Client: The target is an acetyltransferase (GNAT) family protein from Actinomycetes: MEEIVTQLEMTAAGQLNPAPVVDGVTLRVTGPGPEIERLHVRIGTPHAWPSASRSAEDWAKWLSEPRRYRLIEYRGEIAGAADFEEQPGNTVEITTFGLLPEFVGKGLGGYALTLVVADAWALPGTKRVWLHTSTLDHPNALPNYLRRGFRGFSRPA

The starting minibinder is: FESDSSDDDDDPTTIEGRYRRLMRRLRRSRAMTGRNTGVLEAAIAAGSSPADQAATAQARAEVEADMATFRFILNLIIKLLQ

Structure prediction before any mutation:
Amino acid sequence: MEEIVTQLEMTAAGQLNPAPVVDGVTLRVTGPGPEIERLHVRIGTPHAWPSASRSAEDWAKWLSEPRRYRLIEYRGEIAGAADFEEQPGNTVEITTFGLLPEFVGKGLGGYALTLVVADAWALPGTKRVWLHTSTLDHPNALPNYLRRGFRGFSRPA
Amino acid sequence: FESDSSDDDDDPTTIEGRYRRLMRRLRRSRAMTGRNTGVLEAAIAAGSSPADQAATAQARAEVEADMATFRFILNLIIKLLQ
């Protein structure tokens, strides 16, 4: 399959369309460390994420970029990961979002994404949240982002 | 002085380029820690209800994660200069 990358944004907190609550789904704050690397490998390998085959040198480079890290938990078990990056212009990029393979298909993704996007908007001064997704990602990824209120955009010149 | 050129100007194959990139990241990490410390202080000031305690615990975890990032970057700088 030819990879197509879609760029999506949300430009006001009120555009977030929350998914129904799923009991037991929570976010936990964490930091850079080997667990992040292991999660990227396990989550990203089915989807050919560049991070799933990233060298140790490139991991050091990636982990040295200041980011906010979340573990997605389901009933106390780590179910996935998300991270986001603050950028100029009061912009937050969600740089990682995904569930571990054993937690895919259990109806968690909509609410997990809702929690992550809400956390991004809760950062003081946020005016824009954006991400990109690939056709190699889970087939429900793009529909999930659109359902939560993300929309495609054209980059300013 | 902390104003720097963009990442695009740093050659990742040279020690100087890698050092400048890491120093920019270190400065950004310090700024992020400052903001998160402010969030923690506000959460502590908001009160001690169970919801307030949960917000304080989360804000404290953010500051701890920022300190881990700062230390990670600093260790990379130390390693680069050895």

All structures and binding effects here are predictions from computer models, not measurements.

What does Arg35Ala+Ala65Glu do in the first trial?

Consultant: It is predicted to bind much more weakly, with no reliable pose, so the starting design remains the template. The binder's Arg35, on helix 2, loses the charge behind its salt bridge to target Glu86. Its Ala65, on helix 3, only grazes the target's Val29 to Pro32 stretch, where glutamate may be too bulky. Either swap could be responsible.

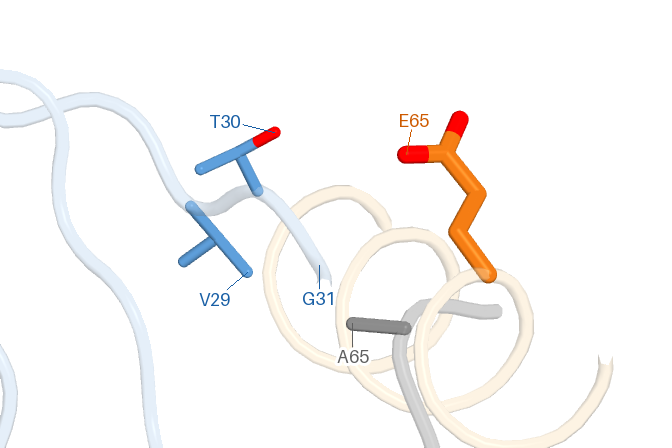
Ala65Glu overlaid on the template's pose near target Val29, Thr30 and Gly31, with the old side chain gray, the new one orange and target residues blue. In every panel, a dashed line is a polar contact in that particular model; the discussion ignores those that don't recur across predictions.

Client: What about Met32Asp+Asn36Asp?

Consultant: The predicted effect is strongly negative, and the placement is uncertain. On the template's helix 2, Met32 rests against target Pro66 and Asn36 hydrogen-bonds to target Arg68. Aspartate is a poor cover for a proline ring, and the added charges might also repel the target's Glu86.

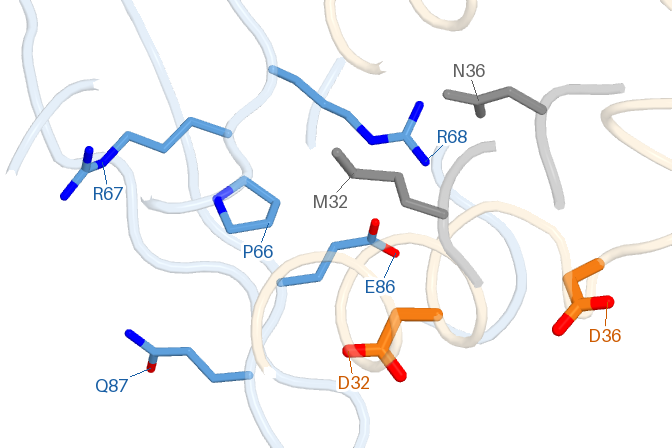
Met32Asp+Asn36Asp overlaid on the template's pose near target Pro66, Arg68 and Glu86.

Client: And Arg35Ser+Leu76Val?

Consultant: This pair is also predicted to bind far more weakly, without a dependable pose. Serine cannot replace the salt bridge to target Glu86. On the binder's helix 3, Leu76 lies against target Ala60, and valine has less reach and suits a helix less well.

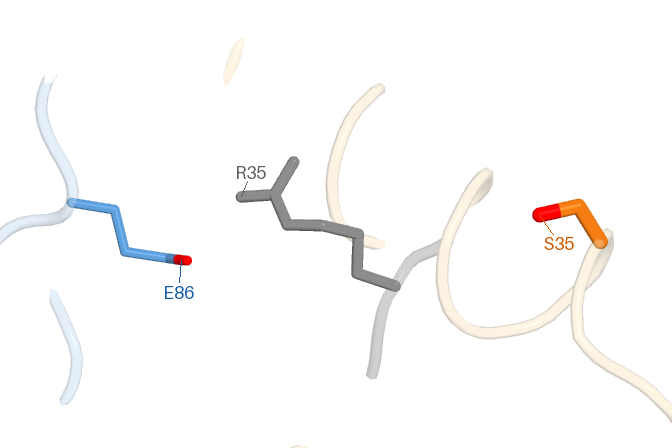
Arg35Ser overlaid on the template's pose beside target Glu86.

Client: How does Arg28Ser+Ala65Ile fare?

Consultant: Much weaker binding is predicted, and the model settles on no clear arrangement. The binder's Arg28 pairs with target Glu65 and leans on target Pro66, but serine is short and uncharged. Isoleucine, like glutamate earlier, enlarges binder position 65. Space may be tight there, though neither swap appears alone.

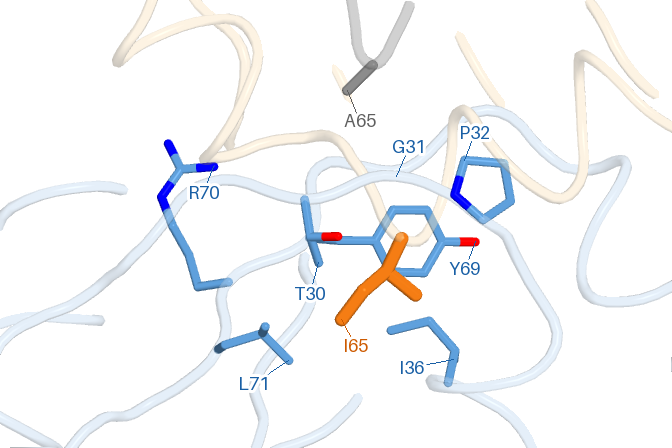
Ala65Ile overlaid on the template's pose near target Thr30, Gly31, Pro32 and Arg70.

Client: What happens with Arg30Ala+Glu62Gln?

Consultant: The predicted effect is large and negative, with the pose in doubt. The binder's Arg30 has no lasting target contact, whereas its Glu62, on helix 3, sits against target Val29 and forms salt bridges with target Arg68 and Arg70. Glutamine keeps the shape but drops the charge, which is the likelier explanation.

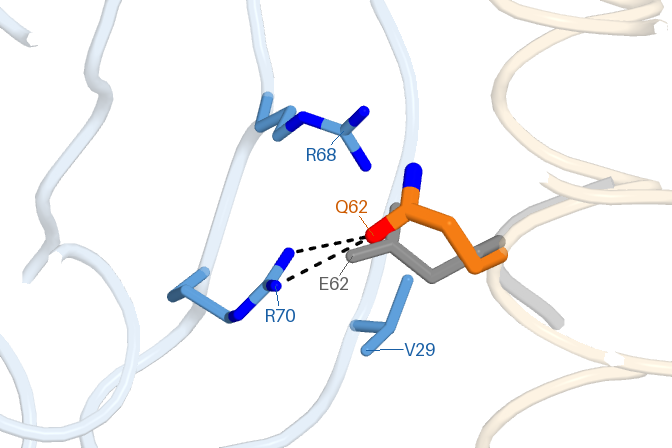
Glu62Gln beside target Val29, Arg68 and Arg70.

Client: And Glu62Asp+Ile73Val?

Consultant: The variant is predicted to bind much more weakly, again with no trustworthy pose. Each side chain loses a carbon. The binder's Asp62 keeps its charge but may not reach the target's arginines, while its Val73 may fall short of target Ser64, which isoleucine touches. Length could matter as well as chemistry.

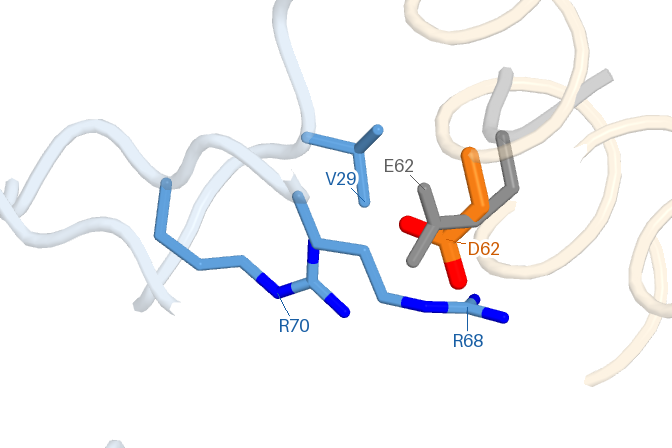
Glu62Asp overlaid on the template's pose near target Val29, Arg68 and Arg70.

Client: What does Asn36Leu+Ala61Ser give?

Consultant: A strongly negative predicted effect and an unresolved placement. Leucine cannot make the hydrogen bond from binder Asn36 to target Arg68. The binder's Ala61 nestles against Val29 on a target strand, and a polar serine plausibly suits that greasy neighbor less.

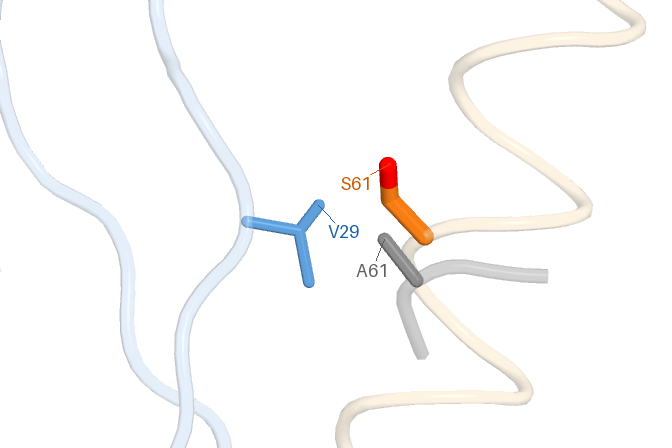
Ala61Ser beside target Val29.

Client: How about Ser29Lys+Leu76Gln?

Consultant: It is predicted to bind far more weakly, with no convincing pose, so the template is still unchanged. The binder's Ser29 just brushes target Pro66, and lysine might crowd that spot. Glutamine puts a polar tip where leucine meets target Ala60. Together with the valine variant, this suggests a preference for leucine without proving one.

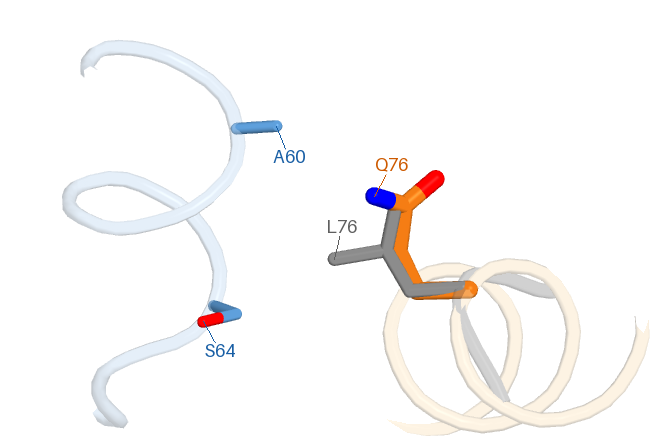
Leu76Gln overlaid on the template's pose near target Ala60 and Ser64.

Client: And Arg25Lys+Thr69Gln?

Consultant: This design is predicted to bind more tightly and becomes the template. On helix 2, the binder's Lys25 keeps arginine's salt bridge to target Glu65, its hydrogen bond to Ser64 and its packing along Ser64 to Pro66, losing only a hydrogen bond to the target's Lys61 backbone. On helix 3, binder Gln69 touches target Pro32 and Pro66 as threonine does, and adds hydrogen bonds to the backbone of target Leu63 and Arg67. The longer amide's reach may explain the gain, though the swaps come together.

Elsewhere, target Arg68 trades the binder's Asn36 and Glu62 for a salt bridge with its Asp66. Binder Phe72 picks up target Pro32, and binder Arg21 no longer sits near the like-charged target Lys61.

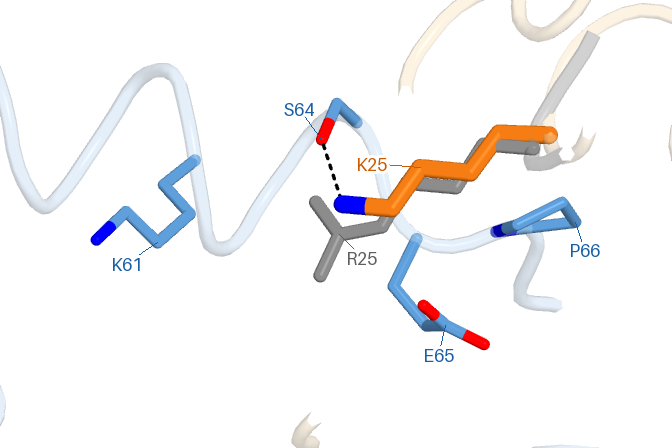
Arg25Lys beside target Lys61, Ser64, Glu65 and Pro66.

Client: What does Arg28Lys+Ala57Glu do?

Consultant: The predicted effect is positive, so both swaps carry forward into a new template. The binder's Lys28 retains arginine's salt bridge to target Glu65 and its contact with Pro66, and adds a hydrogen bond to the backbone of target Glu86. Binder Lys25 meanwhile gives up its hydrogen bond to target Ser64. Binder position 57 stays clear of the target as either residue, so Lys28 is the more plausible contributor, though an indirect effect of Glu57 remains possible.

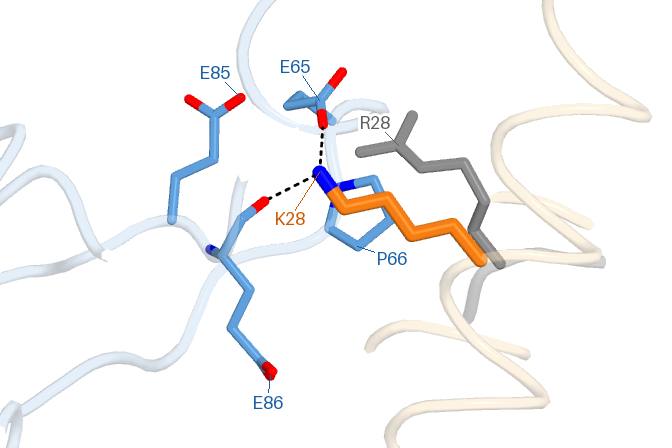
Arg28Lys beside target Glu65, Pro66, Glu85 and Glu86.

Client: What about Arg35Gln+Thr37Ile?

Consultant: Predicted binding is about the same, and the template stays. The binder's Arg35 attracts target Glu86 but also lies near the positive target Arg68. Glutamine gives up both the attraction and the repulsion, instead hydrogen-bonding to Arg68 and touching target Pro124, perhaps an even trade. Binder position 37 has no stable contact before or after.

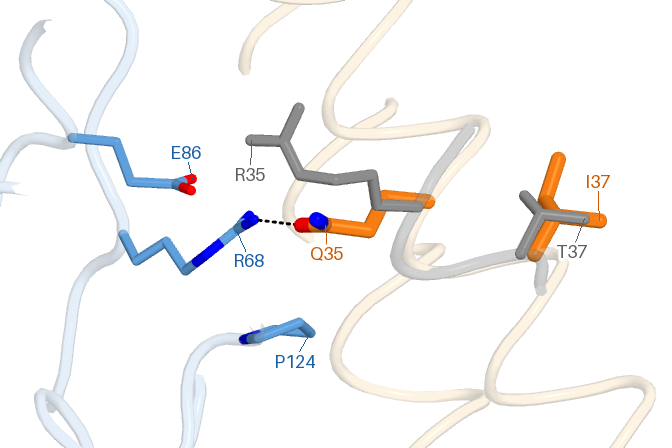
Arg35Gln+Thr37Ile with target Arg68, Glu86 and Pro124.

Client: And Asp4Glu+Arg35Gln?

Consultant: That combination is predicted to bind much more weakly. Here binder Gln35 only skims target Arg68, Glu86 and Pro124, and binder Lys25 loses its salt bridge to target Glu65. Binder position 4, in a loop, engages the target in neither form. The contacts do not explain why the two Gln35 variants settle so differently, so glutamine looks an unreliable substitute.

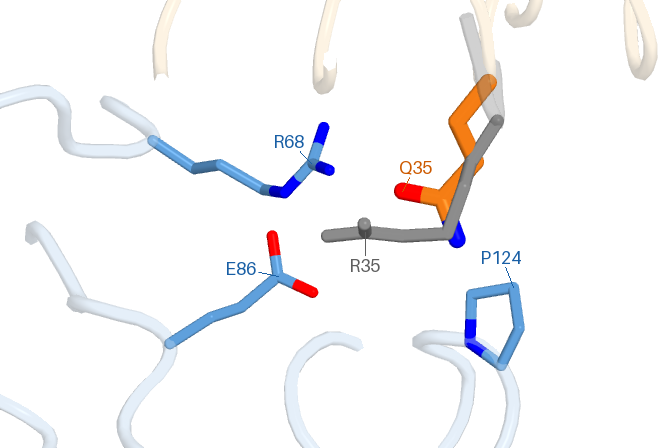
Arg35Gln beside target Arg68, Glu86 and Pro124.

Client: How does Gly34Glu+Arg60Met fare?

Consultant: The predicted effect is essentially neutral, and neither swap is kept. Binder positions 34 and 60, on helices 2 and 3, make no persistent target contact with the old or new residues, which probably explains their tolerance.

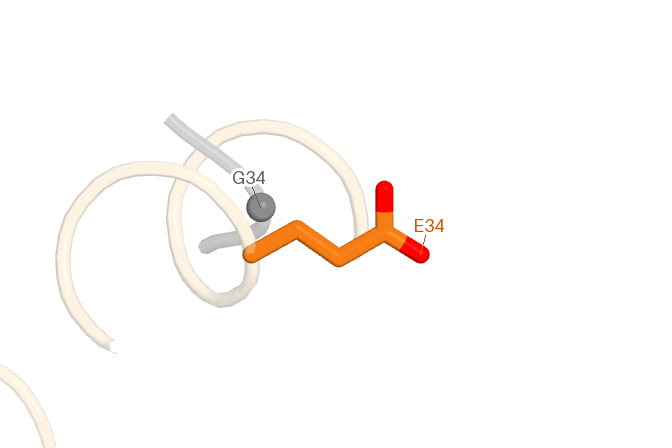
Gly34Glu, with no target residue close enough to be drawn.

Client: What happens with Leu22Asp+Arg35Trp?

Consultant: Far weaker binding is predicted, and the pose becomes unreliable. Tryptophan at binder position 35 adds bulk and cannot form the salt bridge to target Glu86. The binder's Leu22 hardly reaches target Ser64, but a charged aspartate there could unsettle helix 2 or its packing within the binder.

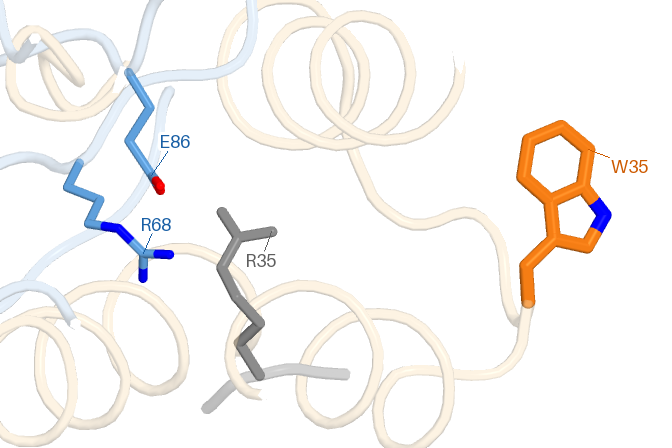
Arg35Trp overlaid on the template's pose near target Arg68 and Glu86.

Client: And Lys25Asn+Lys28Trp?

Consultant: The predicted effect is strongly negative. Both binder salt bridges to target Glu65 disappear. Asn25 merely touches that glutamate and hydrogen-bonds to the target's Ser64 backbone, while Trp28 keeps only the contact with target Pro66. The binder shifts, pulling its Ser29 and Met32 off Pro66. Its Phe1 now meets target Val5, and its Glu2 meets target Arg54 and Trp62, but these additions apparently cannot compensate.

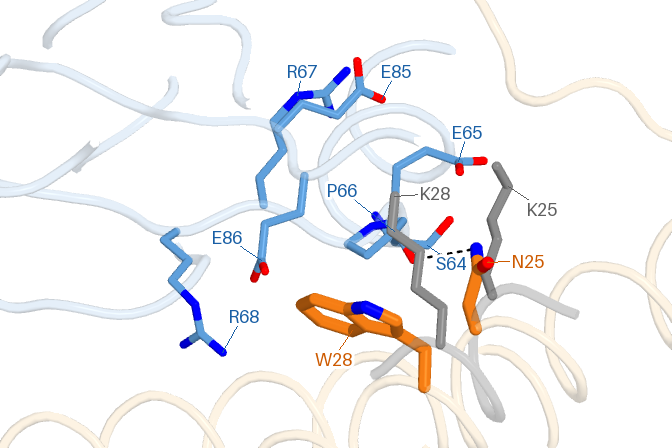
Lys25Asn+Lys28Trp near target Ser64, Glu65, Pro66 and Glu86.

Client: What about Phe1Leu+Lys25Glu?

Consultant: It is predicted to bind much more weakly. Binder position 1 has no regular contact either way, so the charge reversal is the likely cause. Binder Glu25 still touches target Glu65, but now as a like charge, and lets go of Ser64 and Pro66. Binder Lys28 also loses its links to target Glu65 and Glu86, and binder Ser29 leaves Pro66. New contacts from binder Arg21 to target Lys61 and Ser64, and from binder Asn36 to target Arg68, seem insufficient.

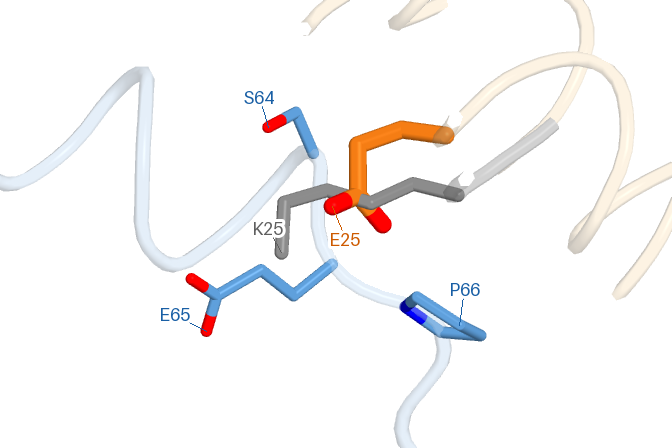
Lys25Glu beside target Ser64, Glu65 and Pro66.

Client: Which design comes out best overall?

Consultant: The template carrying Arg25Lys+Arg28Lys+Ala57Glu+Thr69Gln, which is predicted to bind far more tightly than the start and has a confidently modelled interface: FESDSSDDDDDPTTIEGRYRRLMRKLRKSRAMTGRNTGVLEAAIAAGSSPADQAATEQARAEVEADMAQFRFILNLIIKLLQ

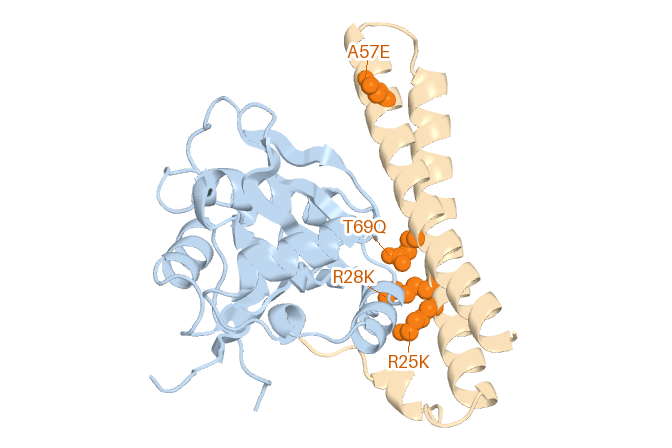
The final complex, with the target pale blue, the binder pale orange and side chains that differ from the start as orange spheres.

Client: So what does this target want from a binder?

Consultant: The predictions favor two helices gripping the target's loop around Pro66 and the neighboring helix and strands, though paired swaps make each position's role an inference.

On binder helix 2, they favor positive side chains at 25 and 28, lysines in the best design, both pairing with target Glu65. Binder Ser29 and Met32 help cover target Pro66. Arginine, reaching target Glu86, is the safest choice at binder position 35.

On binder helix 3, they favor Gln69 for hydrogen bonds to the target's backbone, and acidic Glu62 and Asp66 opposite target Arg70 and Arg68. Small alanines at binder positions 61 and 65 fit against target Val29 and Thr30, while the binder's hydrophobic Phe72, Ile73 and Leu76 gather around target Ser64.

The predictions argue against neutral or acidic side chains facing target Glu65. More tentatively, they discourage shortening or neutralizing binder Glu62, enlarging binder position 65, and making the binder's hydrophobic contacts smaller or more polar. Binder positions 34 and 60, away from the interface, appear to tolerate change but show no predicted gain.